Target, a sulfotransferase family protein from Reichenbachiellaceae: MNDLILGGKIFGIGLQRTGTTSLFQALTVLGFHPAPHGIPLFYDIHHPILTKHDAFMDNPIPLIYRELDQKCPGSRFVMTTRPLESWLESVEWLFLRKLPKMSRDLRQVGDEIHTHFYDTSIYNRDLFAAKYVAYHQGVFDYFRMRQEDLLVVDFTKGGGWSEFCPFLGKPVPDVSFPHANPSIARN

Starting design, a 69-residue minibinder: MLDELLSGDYGEEGRRIFERLQRSKSPQARRIARQLANDEEVEVDFDDVDDAELIEEYAYLMFRVFGVL

Modelled complex:
């Protein structure tokens, strides 16, 4: 039965472009088994991948964290964030320069996920800014009476082991925190 | 498309997946490799069960490369 991971999870609920790779790497260093992706959960919240890993992050997790919270009692949540203007620059580049190059069949999956969050798959600065702000407010409202279950971290402002390790109940490892802030492109 | 797969932060993983696509017994996997190499529109049929795990690995890597993930 070592193939099943049951009980509370760690969910990274920061939006795309907020340092989810650094979160993945940090959790791996701390001995967790994060999933490389959670895309199947977008289509089926009961998908078996949920029992194969103890951590999930990046799309589509921010879209379904409330459902995941109900399904996985005892979970902890990490919201990676960045300043709004910096995020808008990154997501604009993503939507105008990278996403159009993706093949049609794969782009359709991405468009479905983006449309669920942004109400569109076409970049719109004012709409995306409003969605970013509203998302963060929604998370703060959801955890208002459960602040011990939520860690908010901005890697551009020096987030690292000192915040993660107490939150996760782990000793600080004898290695540097993965990437304080990789360059403008993550790929 | 192949250039994006083989460059950047995912270049080593991209190269390994591209080689696996080329050598797969799945006709779809080999077609995807040819379409990538020839800079053609890559078609993906997620209902095809032949080597479906590899096809999914390819798709999820492309999601990271192009920023869906």
């Amino acid at each position: 039965m070592n193939d099943l991971i049951l009980g509370g999870k760690i969910f990274g609920i920061g939006l795309q472009r907020t340092g989810t790779t650094s979160l993945f790497q940090a959790l791996t260093v701390l001995g967790f088994h994060p999933a490389p992706h959670g895309i199947p959960l977008f289509y089926d919240i009961h998908h078996p991948i949920l029992t194969k890993h103890d951590a999930f992050m990046d799309n589509p997790i921010p879209l379904i964290y409330r459902e995941l919270d109900q399904k996985c009692p005892g979970s902890r949540f990490v919201m990676t964030t960045r300043p709004l203007e910096s995020w808008l620059e990154s997501v604009e580049w993503l939507f105008l320069r990278k996403l159009p190059k993706m093949s049609r069949d794969l782009r359709q999956v991405g468009d479905e996920i983006h449309t669920h969050f942004y109400d569109t798959s076409i970049y719109n600065r004012d709409l995306f800014a409003a969605k970013y702000v509203a998302y963060h407010q929604g998370v703060f409202d959801y955890f208002r009476m459960r602040q011990e279950d939520l860690l908010v971290v901005d890697f551009t402002k020096g987030g690292g082991w000192s915040e993660f390790c107490p939150f996760l109940g782990k000793p600080v490892p004898d290695v540097s925190f993965p990437h304080a802030n990789p360059s403008i492109a993550r790929n | 498309m192949l250039d994006e797969l083989l460059s950047g932060d995912y270049g080593e993983e991209g190269r390994r997946i591209f080689e696996r696509l080329q050598r797969s017994k799945s006709p779809q996997a080999r077609r995807i490799a040819r379409q990538l190499a020839n800079d053609e529109e890559v078609e993906v049929d997620f209902d095809d069960v032949d080597d479906a795990e590899l096809i999914e690995e390819y798709a999820y890597l492309m999601f990271r490369v192009f920023g869906v993930l």

The site includes the target's helix residues I39, K98, K101, L106 and V109, and its loop residues Q16, P36, H37, N59, M102 and S103. The binder meets it mainly with helix 4 and the loop spanning positions 41 to 46. All structures are models, and every effect on binding is predicted from them rather than measured.

## Variant 1

With E4->Q/V65->W/F66->Q, the modelled interaction gets much weaker than in the starting design, the first reference. In that design, binder E4 forms a salt bridge with target K101, V65 makes a backbone hydrogen bond to target K98, and F66 lies against target K101 and M102. The variant has no reliable pose, so lost charge, added bulk and a lost ring all remain possible causes.

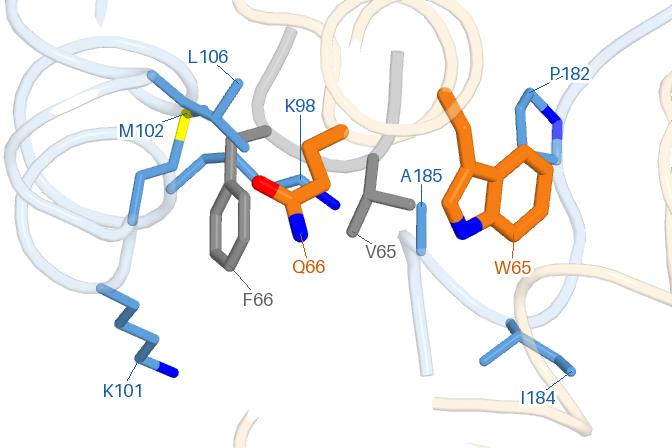
F66->Q and V65->W near target K98, K101 and M102, with old side chains gray, new ones orange and target residues blue. Throughout, dashed lines are the polar contacts of just the one model drawn; the text follows the consensus of the predictions, so the two can differ.

## Variant 2

Y58->W/Y60->F/F63->Y strengthens the modelled interaction and becomes the reference. Binder position 58 still contacts target L106, and position 60 still contacts target H37 and I39. The clearest change is at 63: the tyrosine leaves target I39 but adds hydrogen bonds to the backbone of target L106, V109 and G110. Its hydroxyl plausibly anchors the ring, although no swap is isolated.

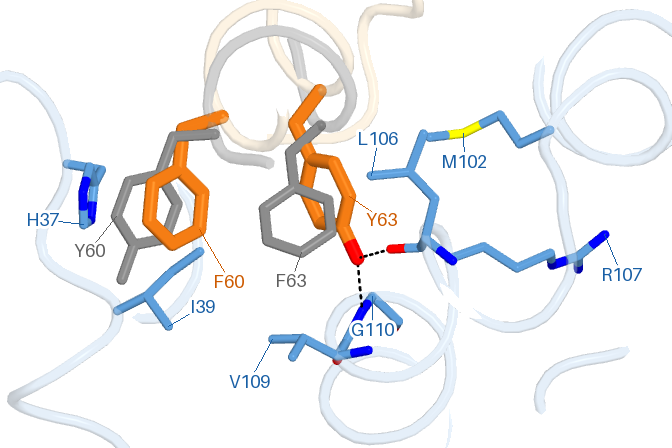
F63->Y and Y60->F with target H37, I39, L106, V109 and G110.

## Variant 3

The modelled interaction is much weaker with E41->D/Y63->F/R64->K. Binder D41 keeps the glutamate's contacts with target S103 and R104. F63 returns to target I39 but lacks the tyrosine's hydrogen bonds, and K64 only grazes target P36, whose backbone the arginine bonded. The missing hydrogen bonds may account for the loss.

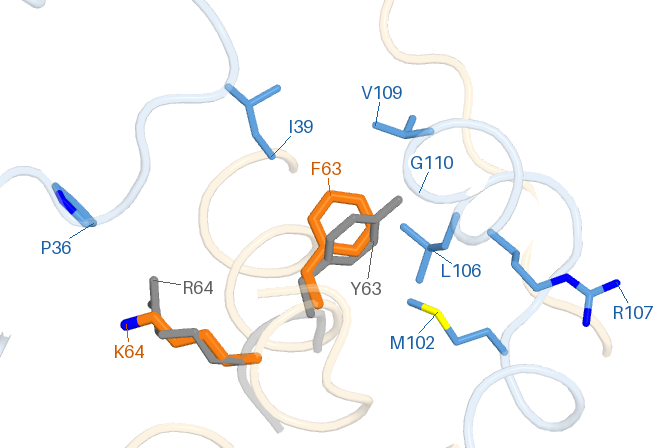
Y63->F and R64->K with target P36, I39, L106, V109 and G110.

## Variant 4

Y63->F/L69->E makes the modelled interaction much weaker. The swaps remove the binder's hydroxyl at 63 and replace a leucine lying against target D58 with an acid. No dependable pose emerges, so the new contacts are unknown.

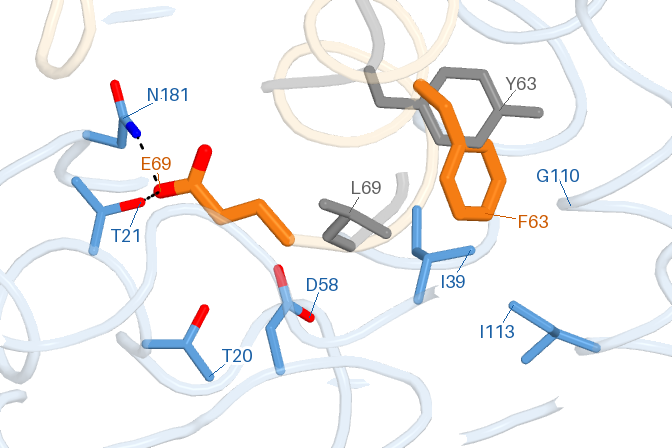
Y63->F and L69->E with target T20, T21, I39, D58 and G110.

## Variant 5

For W58->F/R64->K/L69->E, the modelled interaction gets stronger, and all three swaps pass into the reference. The pose shifts. Binder F58 stays on target L106, while K64 trades the arginine's bond to target P36 for contact with target H37 and a salt bridge to target D58. E69 leaves that aspartate and only brushes target R17, T20 and T21.

Binder Y63 now sits among target I39, V109, G110, I113 and H114, hydrogen-bonding to N59 and H114. The new charge pair and reseated ring may both help. Since K64 and E69 are tolerated here, Y63->F becomes the likelier cause of the two preceding losses.

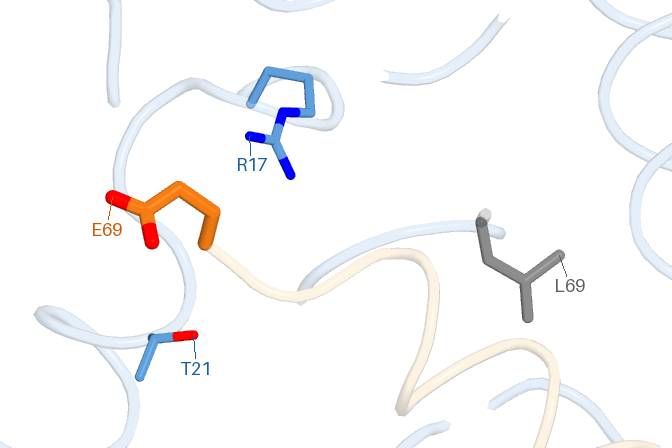
L69->E near target R17 and T21, with the old binder laid onto the new pose.

## Variant 6

A37->E/Y63->F leaves the modelled interaction much weaker, with no reliable pose. Binder A37, in helix 3, has no stable target contact to lose. Phenylalanine at 63, however, cannot form the hydroxyl's bonds to target N59 and H114, which again suggests that the ring alone is insufficient.

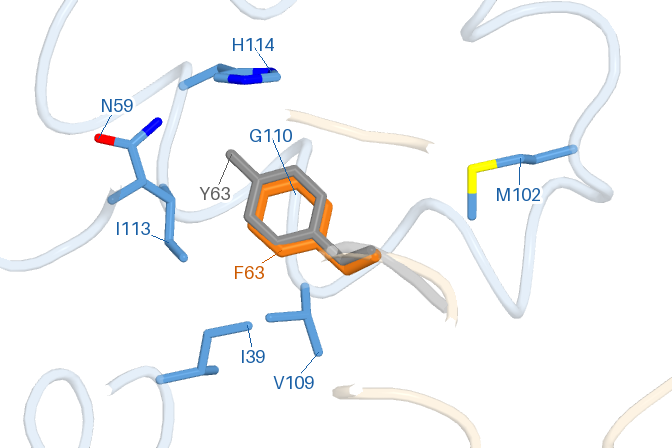
Y63->F with target I39, N59, V109, I113 and H114.

## Variant 7

The modelled interaction weakens with A37->E/E41->D/D50->E. Binder positions 37 and 50 make no lasting target contact before or after. The shorter D41 loses the bond to the backbone of target R104 and scarcely reaches target S103, so side-chain length may matter in this pose. The milder loss here also implicates Y63->F, more than A37->E, in variant 6.

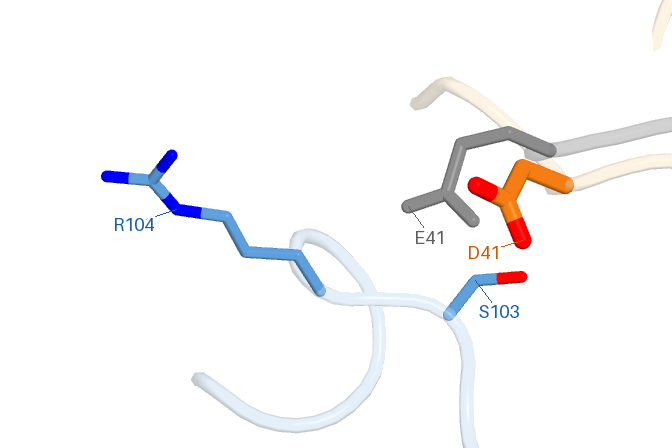
E41->D beside target S103 and R104.

## Variant 8

With F60->E/L61->D/V68->S, the modelled interaction becomes much weaker. In the reference, binder F60 covers target H37, I39, P40, Y43 and V109, whereas L61 and V68 only skim the target. Placing a charge on that largely nonpolar patch is probably costly, but the variant's pose is too uncertain to confirm this.

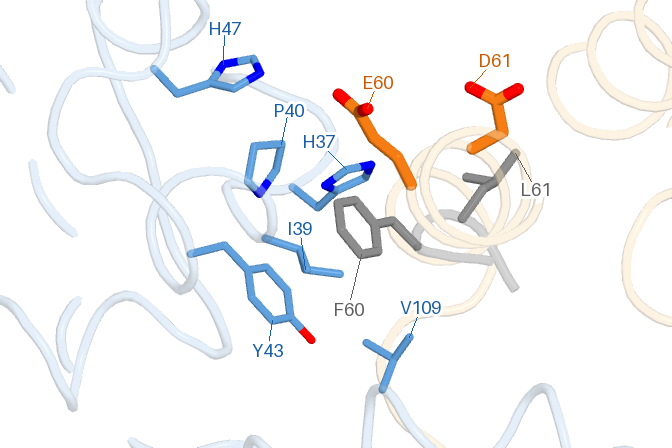
F60->E and L61->D near target H37, I39, P40 and Y43, with the variant laid onto the earlier pose.

## Variant 9

Y10->L/G67->E gives a stronger modelled interaction and is the new reference. Binder L10 keeps little of the tyrosine's contact with target P36. Where glycine hardly met target L94, E67 hydrogen-bonds to target Q16 and, through the backbone, to R17. Binder M62 also gains contact with target M102. These additions appear to outweigh E67's closeness to the like charge of target D58.

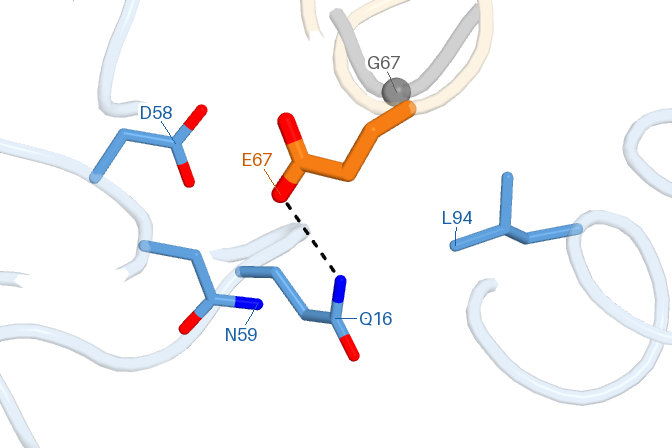
G67->E with target Q16, D58, N59 and L94.

## Variant 10

Under F60->L/E67->D, the modelled interaction gets much weaker. Binder D67 retains the glutamate's contacts, but the smaller L60 no longer reaches target Y43. Binder M1 also loses target M102, S103 and L106. Poorer coverage at 60 is a plausible cause, though the local changes are modest for so large a loss.

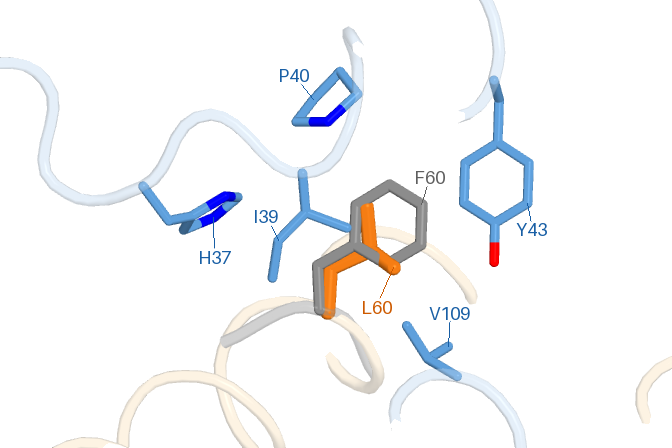
F60->L with target H37, I39, P40, Y43 and V109.

## Variant 11

A59->Y/F66->Q/E67->Y greatly weakens the modelled interaction. Binder Y59 rests on target D105, where alanine only grazed target L106 and V109. Q66 keeps target M102 and makes a backbone bond to target K98, but loses the ring's packing on K98 and K101. Y67 contacts target H114 in place of Q16 and R17. The new contacts apparently fail to compensate for those lost.

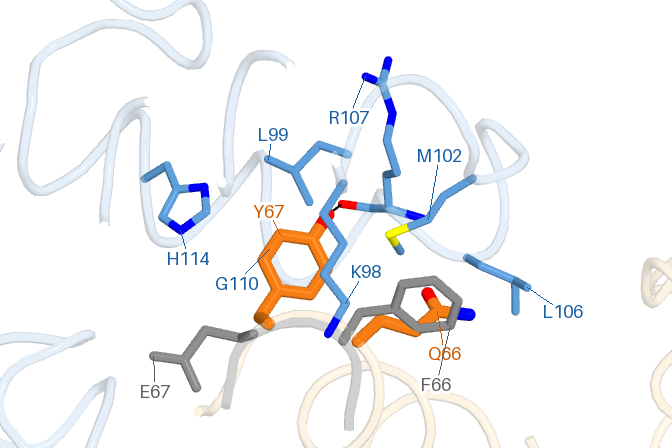
E67->Y and F66->Q with target K98, M102, L106 and H114.

## Variant 12

A much weaker modelled interaction follows L10->V/F58->W/Y63->T, and the pose cannot be trusted. Binder L10 has little contact to lose, and W58 was accommodated on target L106 in the earlier pose. The likeliest cause is T63, which has a hydroxyl but is too short to both fill the tyrosine's space and reach target N59 and H114.

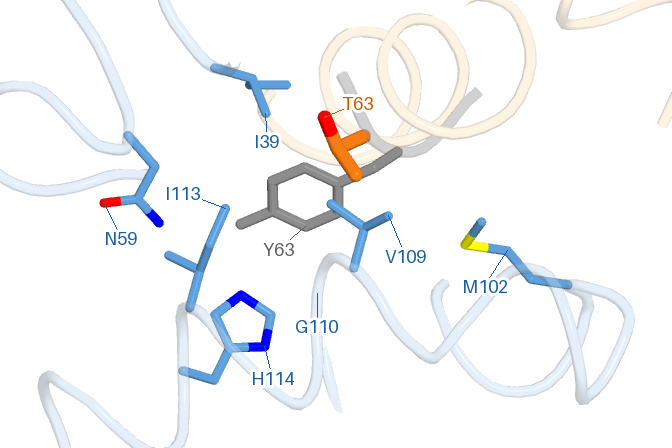
Y63->T with target I39, N59, I113 and H114, the variant laid onto the earlier pose.

## Variant 13

With K64->R/E67->S, the modelled interaction is weaker. Binder R64 stays on target H37 and bonds to the backbone of target P36, but the salt bridge to target D58 disappears. S67 keeps the backbone bond to target R17 and loses Q16. Either lost contact could be responsible.

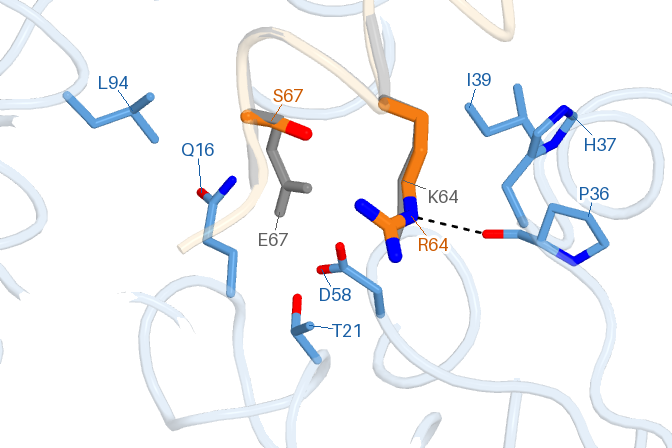
K64->R and E67->S with target Q16, P36, H37 and D58.

## Variant 14

E41->D/E67->G also weakens the modelled interaction. Binder D41 again falls short of target R104, and G67 gives up the bonds to target Q16 and R17. Removing the charge near target D58 brings no net benefit, which suggests that the two glutamates' hydrogen bonds matter more.

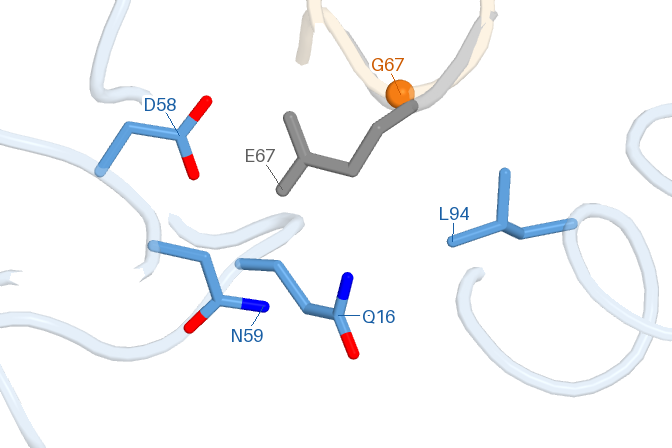
E67->G with target Q16, D58, N59 and L94.

## Variant 15

The modelled interaction gets much weaker with E41->A/V42->E/M62->W. Binder A41 loses the bond to target R104. E42 contacts target K101, abandoning the valine's backbone bond to target S103 and its packing on L106. W62 sits on target L106 rather than M102. The pose shifts and binder V44 loses its backbone bond to target D105, consistent with the loop being dislodged.

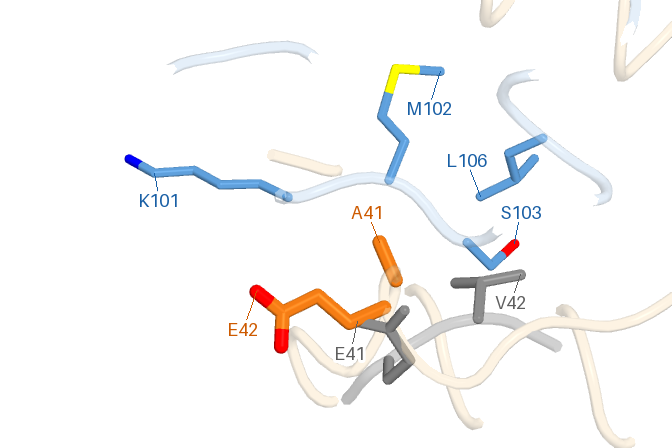
V42->E and E41->A with target K101, M102, S103 and L106, the old binder laid onto the new pose.

## What the predictions favor

Variant 9 is the best design, with a confidently modelled interface and a predicted interaction much stronger than the starting design's. Its net swaps are Y10->L/Y58->F/Y60->F/F63->Y/R64->K/G67->E/L69->E.

Final sequence: MLDELLSGDLGEEGRRIFERLQRSKSPQARRIARQLANDEEVEVDFDDVDDAELIEEFAFLMYKVFEVE

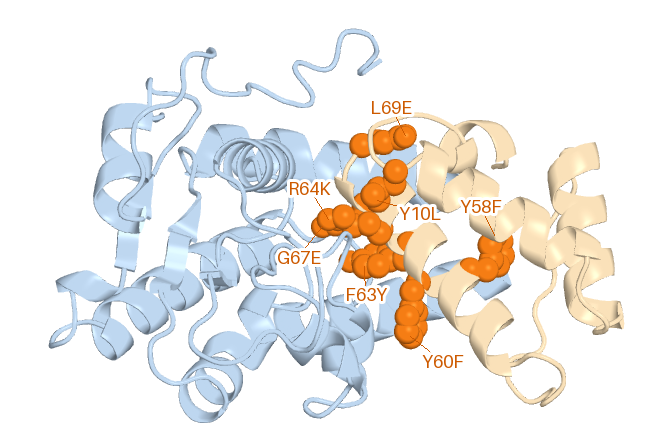
The final complex, with the target pale blue, the binder pale orange and side chains that differ from the start as orange spheres.

Because swaps always come in groups, each preference is an inference. The predictions most consistently favor tyrosine at binder position 63, with its ring against target I39, V109 and I113 and its hydroxyl reaching N59 and H114. They also favor phenylalanine at binder 60 over the target's H37 to Y43 patch, phenylalanine at 66 against target K98, K101 and M102, and an aromatic residue at 58 on target L106.

Around this core, they favor lysine at binder 64 for target D58, and glutamates at 67 and 41 for target Q16 and the R104 backbone. Binder V42 and V44 hold the loop along target S103 to L106. Changes to avoid are removing the hydroxyl or ring at 63, putting a smaller or charged residue at 60, placing glutamine at 66, shortening the glutamates at 41 and 67, and disturbing the loop's backbone bonds.